# Editing a nanobody against holo-[acyl-carrier-protein] synthase

The target is holo-[acyl-carrier-protein] synthase from Fretibacterium.

Target sequence: MIAGIGIDLCRVSRMQRAVGSLRFVERVFRAEEIAYAESKGNERARAASYASAFAAREAFCKASGVPLARVALASGFCLLRKGGVPEIKLSPEIEALFLPGLPRRLWVSLTHDGDYAAAVVVIERL

Starting nanobody, numbered sequentially along the chain: QVQLQESGGGLVQAGGSLRLSCAASGSDFSLGKMGWYRQAPGKQREFVAISVGTRMFYAGSVKGRFTISRDNAKNTVYLQMNSLEPEDTAVYYCNVEWDLKNYWGQGTQVTVSA

Co-folded model of the target and the binder:
Amino acid sequence: MIAGIGIDLCRVSRMQRAVGSLRFVERVFRAEEIAYAESKGNERARAASYASAFAAREAFCKASGVPLARVALASGFCLLRKGGVPEIKLSPEIEALFLPGLPRRLWVSLTHDGDYAAAVVVIERL
Amino acid sequence: QVQLQESGGGLVQAGGSLRLSCAASGSDFSLGKMGWYRQAPGKQREFVAISVGTRMFYAGSVKGRFTISRDNAKNTVYLQMNSLEPEDTAVYYCNVEWDLKNYWGQGTQVTVSA
């Protein structure tokens, strides 16, 4: 059963400016996300990677009802790329906020075209 | 379990140099954030330098004087501290972040005398 769905767009050019700030990058993104983004060969590709990770956060918040501020403050959201497949990893703190004690599955799909990165998040109740 | 072992602190005169090391064990941190924070008496712990992926970040107060490096084969991060000033006196903590977890070392004292 689908318990939630969220979609979001993040402007790559705006993210490109924002990631010029070390404080912003360190505060918002987890180590694996930074390592993935910084493996890209040019500034635009790096910014698109960060934009995708940010859009995934916002899409998750829309799907789950967890406020973005709580995700950011807890540092409990990481977008992983295992074998090229995007996967969301959450801390136990964040998992407790939207379906405590219930079995669930998170699905994420990403795309990027032009100046936009997009993320869709689906929460499945098992 | 993850363990961090710091070494290299001590007493040095202003203008001198020290090299800190932090050896991590218990996991492969090649994709992790490894870095250094410091805390002077009566102050909050503050960022010094971090290494993540191929990128290094520095606090403004140490840029140009401190160099972070890592040896992924040894799972070790280093901090080369040159042109030390009395204001650099603090306990220096190794930090490793990976898999939504943060690990901290016990700290090593760096004291810079005038």

Every structure and binding outcome here is computed rather than measured.

## Round 1: K33Y and D99H

The K33Y/D99H variant is predicted to perform far worse than the starting sequence, our initial working design. In the binder, K33 of CDR1 forms a salt bridge with target E26, while D99 of CDR3 pairs with target K89 and makes a backbone hydrogen bond to target E32. Neither replacement preserves the charge pairing, a plausible reason why the variant cannot be placed reliably.

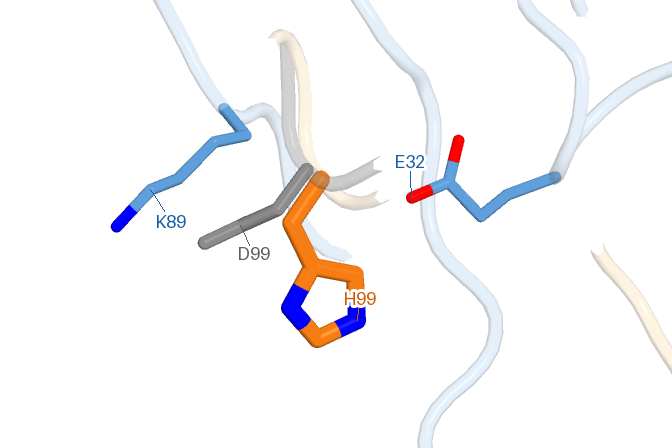
D99H beside target E32 and K89, with the old side chain gray, the new one orange and target residues blue. These views use one predicted model apiece and draw its polar contacts as dashes; the description keeps to bonds found in a majority of the models.

## Round 2: T54S, Y58H and D99V

Together, T54S, Y58H and D99V produce a large loss in predicted binding. In CDR2, T54 only grazes target E38 and Y58 has no persistent partner. Suspicion therefore falls on D99V, since valine cannot pair with target K89, but there is no dependable model of the complex to check this against.

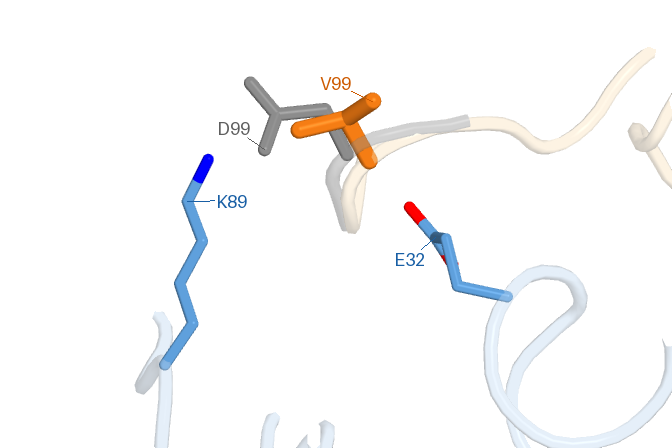
D99V with target E32 and K89.

## Round 3: G32A

The modelled interaction gains strength with G32A, which enters the working design. This CDR1 glycine only brushes target A31, and the alanine makes no lasting contact, so direct packing does not explain the gain. Alanine restricts the backbone more than glycine does and may help hold the loop in shape.

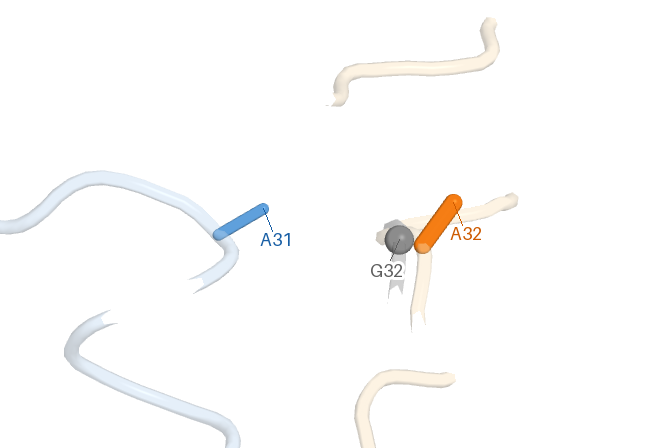
G32A near target A31.

## Round 4: L31E

The L31E variant is predicted to perform on par with the working design, and the edit is not kept. Leucine and glutamate alike only skim target A35. This CDR1 position seems to lie at the rim, where exchanging a hydrophobic side chain for a charged one matters little.

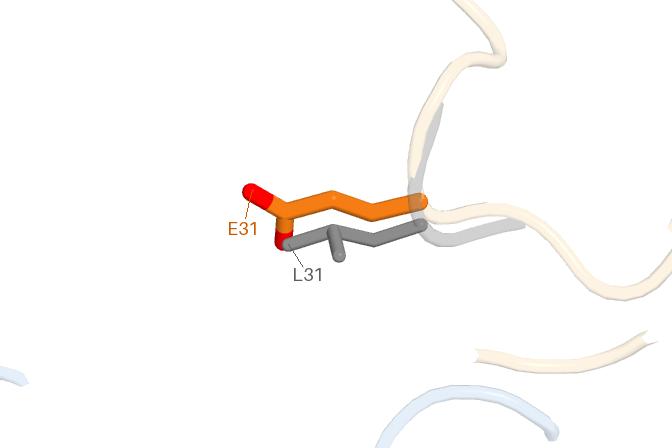
L31E, with no target residue close enough to be drawn.

## Round 5: K33Q, R55Y and F57H

Introducing K33Q, R55Y and F57H causes a steep drop in computed binding. The binder gives up the charges of K33 and R55, which pair with target E26 and E38 respectively, and the CDR2 phenyl ring resting on target L22 becomes a more polar histidine. No convincing binding mode emerges, and any of these changes could contribute.

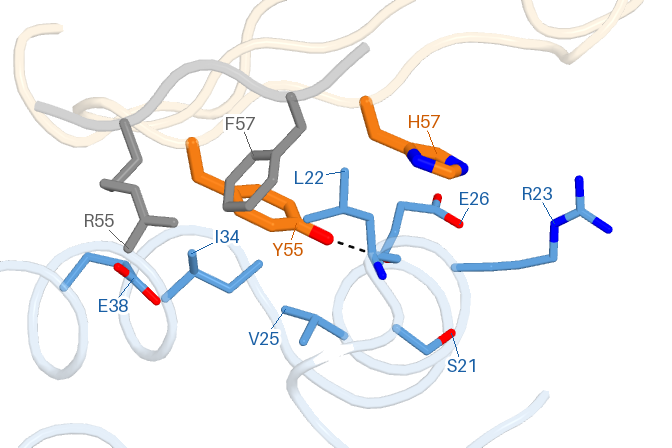
R55Y and F57H among target residues including L22, E26, I34 and E38.

## Round 6: K33H, F57Y and N102K

With K33H, F57Y and N102K, the predicted interaction loses a great deal of strength. Binder N102, in CDR3, has no regular partner, and F57Y keeps an aromatic ring where one meets target L22. Histidine is shorter than lysine and mostly neutral, so losing the bridge to target E26 is a likely cause, though the variant's placement is too uncertain to tell.

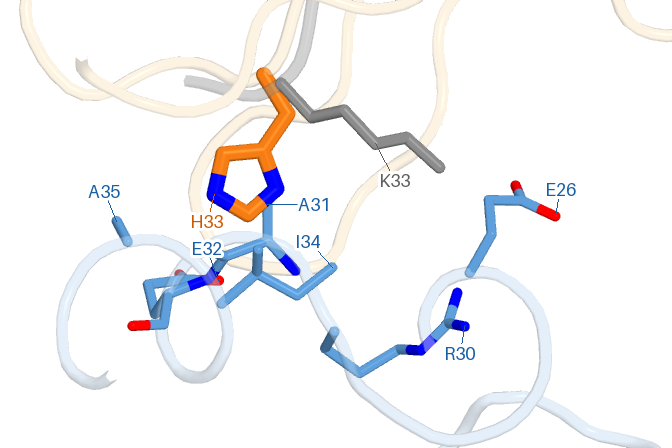
K33H laid onto the earlier design's pose, near target E26, R30, A31 and E32.

## Round 7: G53A, R55Q and E97L

The G53A/R55Q/E97L variant fares far worse than the working design in the prediction. Binder E97, in CDR3, bridges to target R30 and accepts a hydrogen bond from the backbone of target A31; leucine can do neither. R55Q removes the charge facing target E38, while G53A adds a methyl near target A35. The polar losses may be why no reliable complex is found.

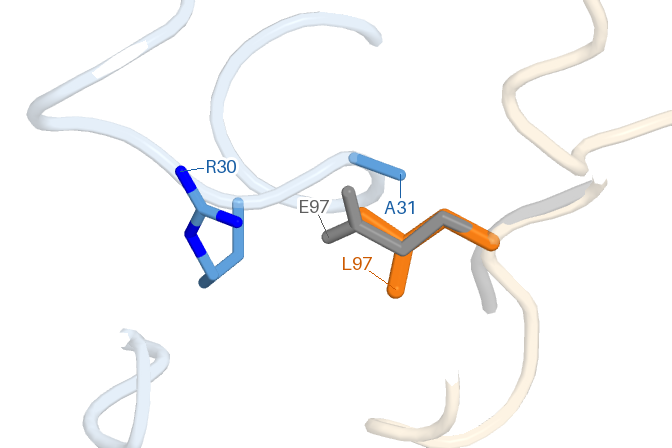
E97L laid onto the earlier design's pose, beside target R30 and A31.

## Round 8: G53V and W98K

G53V and W98K together lower predicted binding. In CDR2, valine now sits against target A35, which glycine hardly reached. In CDR3, tryptophan covered target A31 and E32, whereas lysine only grazes E32 and forms no salt bridge despite its opposite charge. Either edit could be responsible, and the added contact at A35 does not make the pair an improvement.

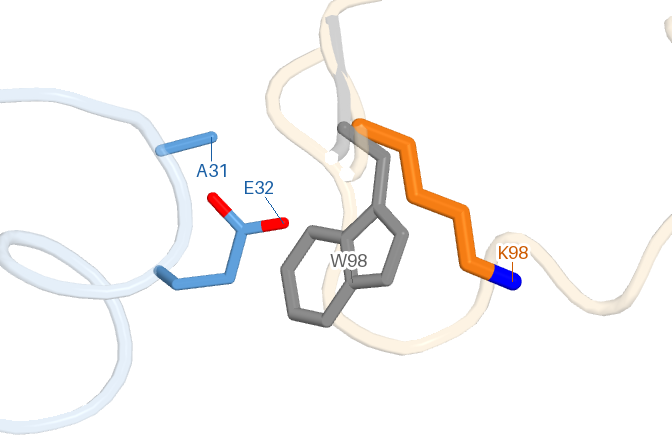
W98K with target A31 and E32.

## Round 9: K33N, R55N and E97M

The computed interaction weakens sharply with K33N, R55N and E97M. Neutral side chains replace the binder's partners for target E26, E38 and R30, and the variant has no trustworthy position on the target. That fits a site dependent on complementary charges, without telling us which pair matters most.

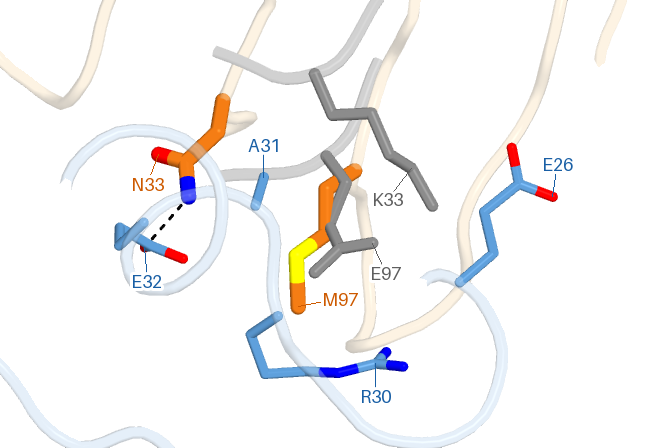
E97M and K33N with target E26, R30, A31 and E32.

## Round 10: L31F, M56E and W98G

The L31F/M56E/W98G variant is predicted to outperform the working design, and all three edits are carried forward. Binder F31 and E56 make no consistent contact, and G98 loses nearly all the tryptophan's packing against target A31 and E32. The changes show up nearby: binder A32 now meets those same target residues, I50 takes over from F57 at target L22, and D99 is no longer close to the like charge of target E32.

Removing the large ring may let the loops settle better, although no edit is isolated. Tryptophan is evidently dispensable here, so its loss alone may not explain round 8.

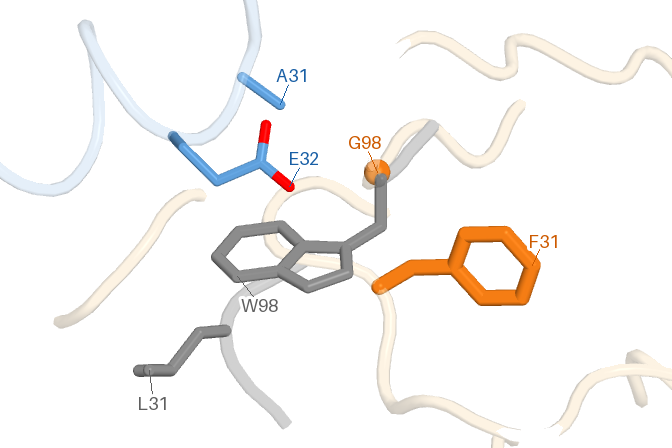
W98G and L31F with target A31 and E32.

## Round 11: A32Y and G53L

Adding A32Y and G53L brings a large loss in modelled binding. Binder A32 lies against target A31 and E32, and G53 is just within reach of target A35. Both replacements are much bigger, so crowding against this helix is a reasonable guess, but the variant gives no firm pose in which to see it.

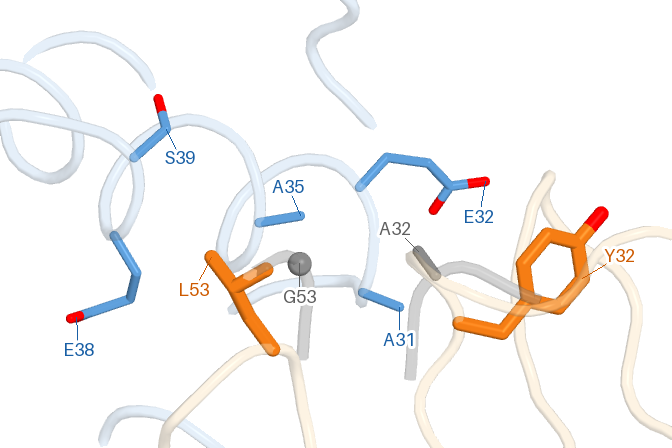
A32Y and G53L with target A31, E32, A35, E38 and S39.

## Round 12: A32V and T54S

The predicted interaction grows stronger with A32V and T54S, and both join the working design. Valine keeps alanine's contacts with target A31 and E32, while serine gives up threonine's glancing touch on target E38 and S39. Binder K33 also gains packing against target E26 and A31. A modestly larger residue 32 may seat CDR1 better, though the serine could contribute too.

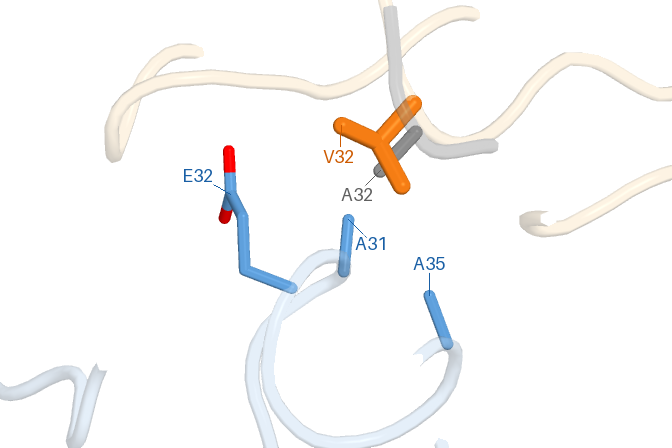
A32V with target A31, E32 and A35.

## Round 13: V32A and V52I

The V32A/V52I variant is predicted to perform far below the working design. Both positions keep their partners: target A31 and E32 for binder residue 32, and target I34 and A35 for residue 52 in CDR2. However, binder K33 loses the packing it has just gained. Since alanine served in earlier working designs, the size of the drop suggests that isoleucine is too bulky at 52.

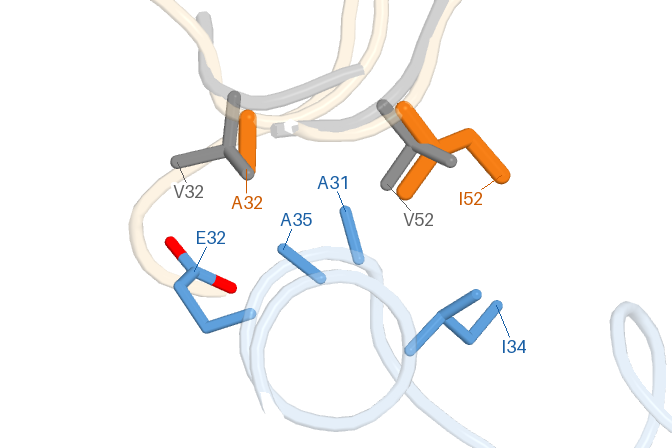
V52I and V32A with target A31, E32, I34 and A35.

## Round 14: I50F, G53A and F57Y

Combined, I50F, G53A and F57Y reduce computed binding. Binder A53 gains contact with target A35. F57 by now leans on target E38, and tyrosine adds a hydrogen bond there while also reaching target L22. But F50 loses isoleucine's hold on L22, and binder K33 loses both its packing and its salt bridge with target E26. Those losses appear to outweigh the new contacts.

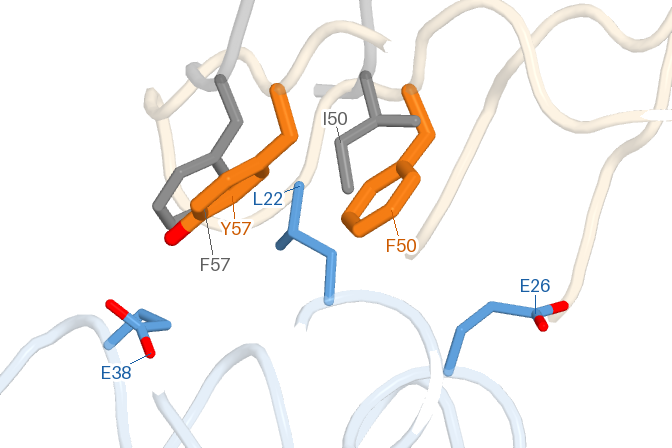
F57Y and I50F with target L22, E26 and E38.

## Round 15: K33L and F57W

The modelled interaction loses strength with K33L and F57W. Tryptophan spreads across target L22, I34 and E38, and binder I50 shifts from target L22 to E26. Leucine at 33 still touches target A31 but leaves E26 without its lysine partner. As in round 14, broader aromatic contact does not seem to make up for that salt bridge.

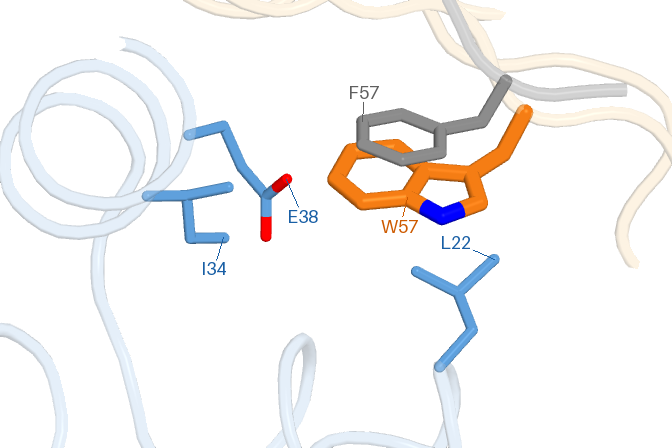
F57W with target L22, I34 and E38.

## Round 16: F57M, E97P and L100F

The F57M/E97P/L100F variant does far worse than the working design in predicted binding. In CDR3, F100 occupies the same patch as leucine, around target R30, G76 to C78 and K89 to S91. Binder M57 trades target E38 for L22 and R23, and other contacts shift too. Proline still touches target A31 but loses the hydrogen bond to it and the bridge to R30, while binder D99 loses its backbone bond to target E32. Disruption of this polar network is the likeliest explanation.

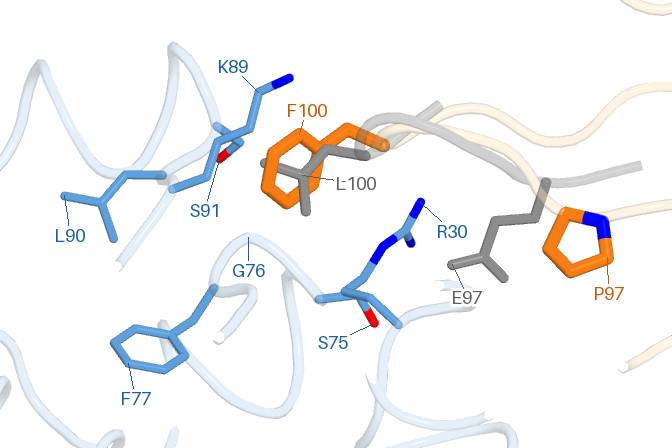
L100F and E97P with target residues including R30, G76, F77, K89 and L90.

## Round 17: V32S and V52I

V32S with V52I produces a heavy loss in predicted binding. Each new side chain retains the old contacts, yet binder K33 again loses its packing against target E26 and A31. Binder I50 also leaves target L22, and E97 comes near the like charge of target E32. V52I is shared with round 13, but both variants also give up V32, so the two effects cannot be separated.

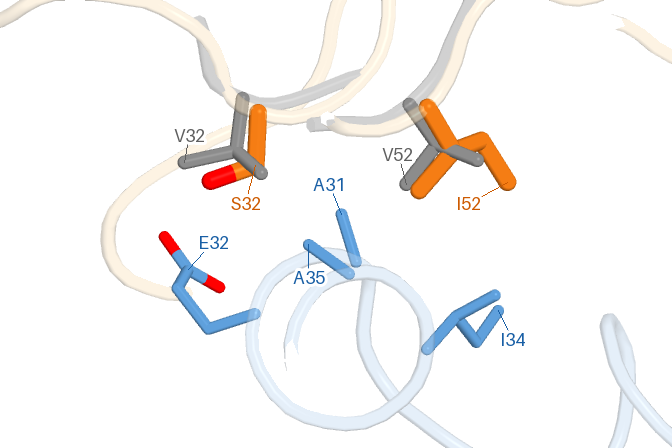
V52I and V32S with target A31, E32, I34 and A35.

## Round 18: I50T, V52G and E97G

With I50T, V52G and E97G, the computed interaction is far weaker. The edits pare back the binder's hydrophobic surface facing target L22, I34 and A35 and remove the carboxylate facing target R30. With so much taken away, the lack of a credible complex cannot be traced to one position.

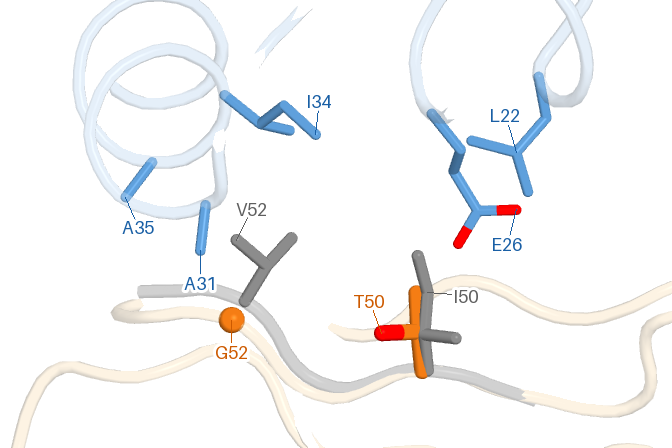
V52G and I50T laid onto the earlier design's pose, with target L22, E26, A31, I34 and A35.

## Round 19: R55F, F57Y and E97D

The R55F/F57Y/E97D variant is predicted to fall far short of the working design. Phenylalanine cannot replace binder R55's salt bridge to target E38. Aspartate keeps the charge at 97 but may be too short to reach both target R30 and the A31 backbone. Binder Y57 still allowed a modelled complex in round 14, which points toward the other edits, but this variant's orientation is unresolved.

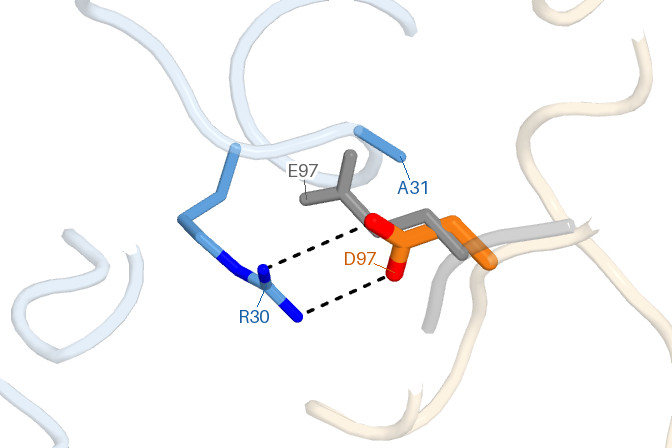
E97D with target R30 and A31.

## The final design

The best design overall comes from round 12 and differs from the start by L31F, G32V, T54S, M56E and W98G. It is predicted to bind far better, with a confidently modelled interface.

Final sequence: QVQLQESGGGLVQAGGSLRLSCAASGSDFSFVKMGWYRQAPGKQREFVAISVGSREFYAGSVKGRFTISRDNAKNTVYLQMNSLEPEDTAVYYCNVEGDLKNYWGQGTQVTVSA

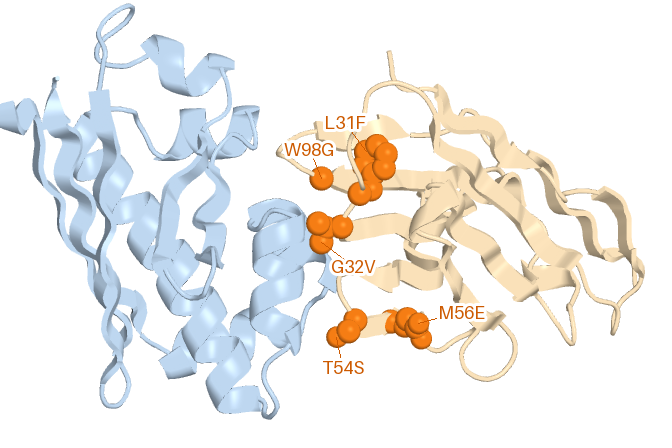
The final complex, with the target pale blue, the binder pale orange and side chains that differ from the start as orange spheres.

## What this target wants from a binder

The predictions favor complementary charges: binder K33 for target E26, R55 for E38, E97 for R30 and D99 for K89. Hydrogen bonds support them, from binder Y37 to target E26, E97 to the target A31 backbone, and the D99 backbone to target E32. Every variant altering one of these charged residues is predicted to bind worse, though always alongside other edits.

Around these pairs, the models favor closely fitting hydrophobic side chains: binder V32 against target A31 and E32, V52 against I34 and A35, framework F47 and CDR2 I50 against L22, and F57 beside E38. Binder L100 fills the patch around target C78, K89 and L90.

The best predicted designs keep glycine at binder positions 53 and 98, while position 31 tolerates varied chemistry. The predictions argue against a large ring at 32, extra bulk at 50, 52 or 53, and giving up a salt bridge in exchange for more packing.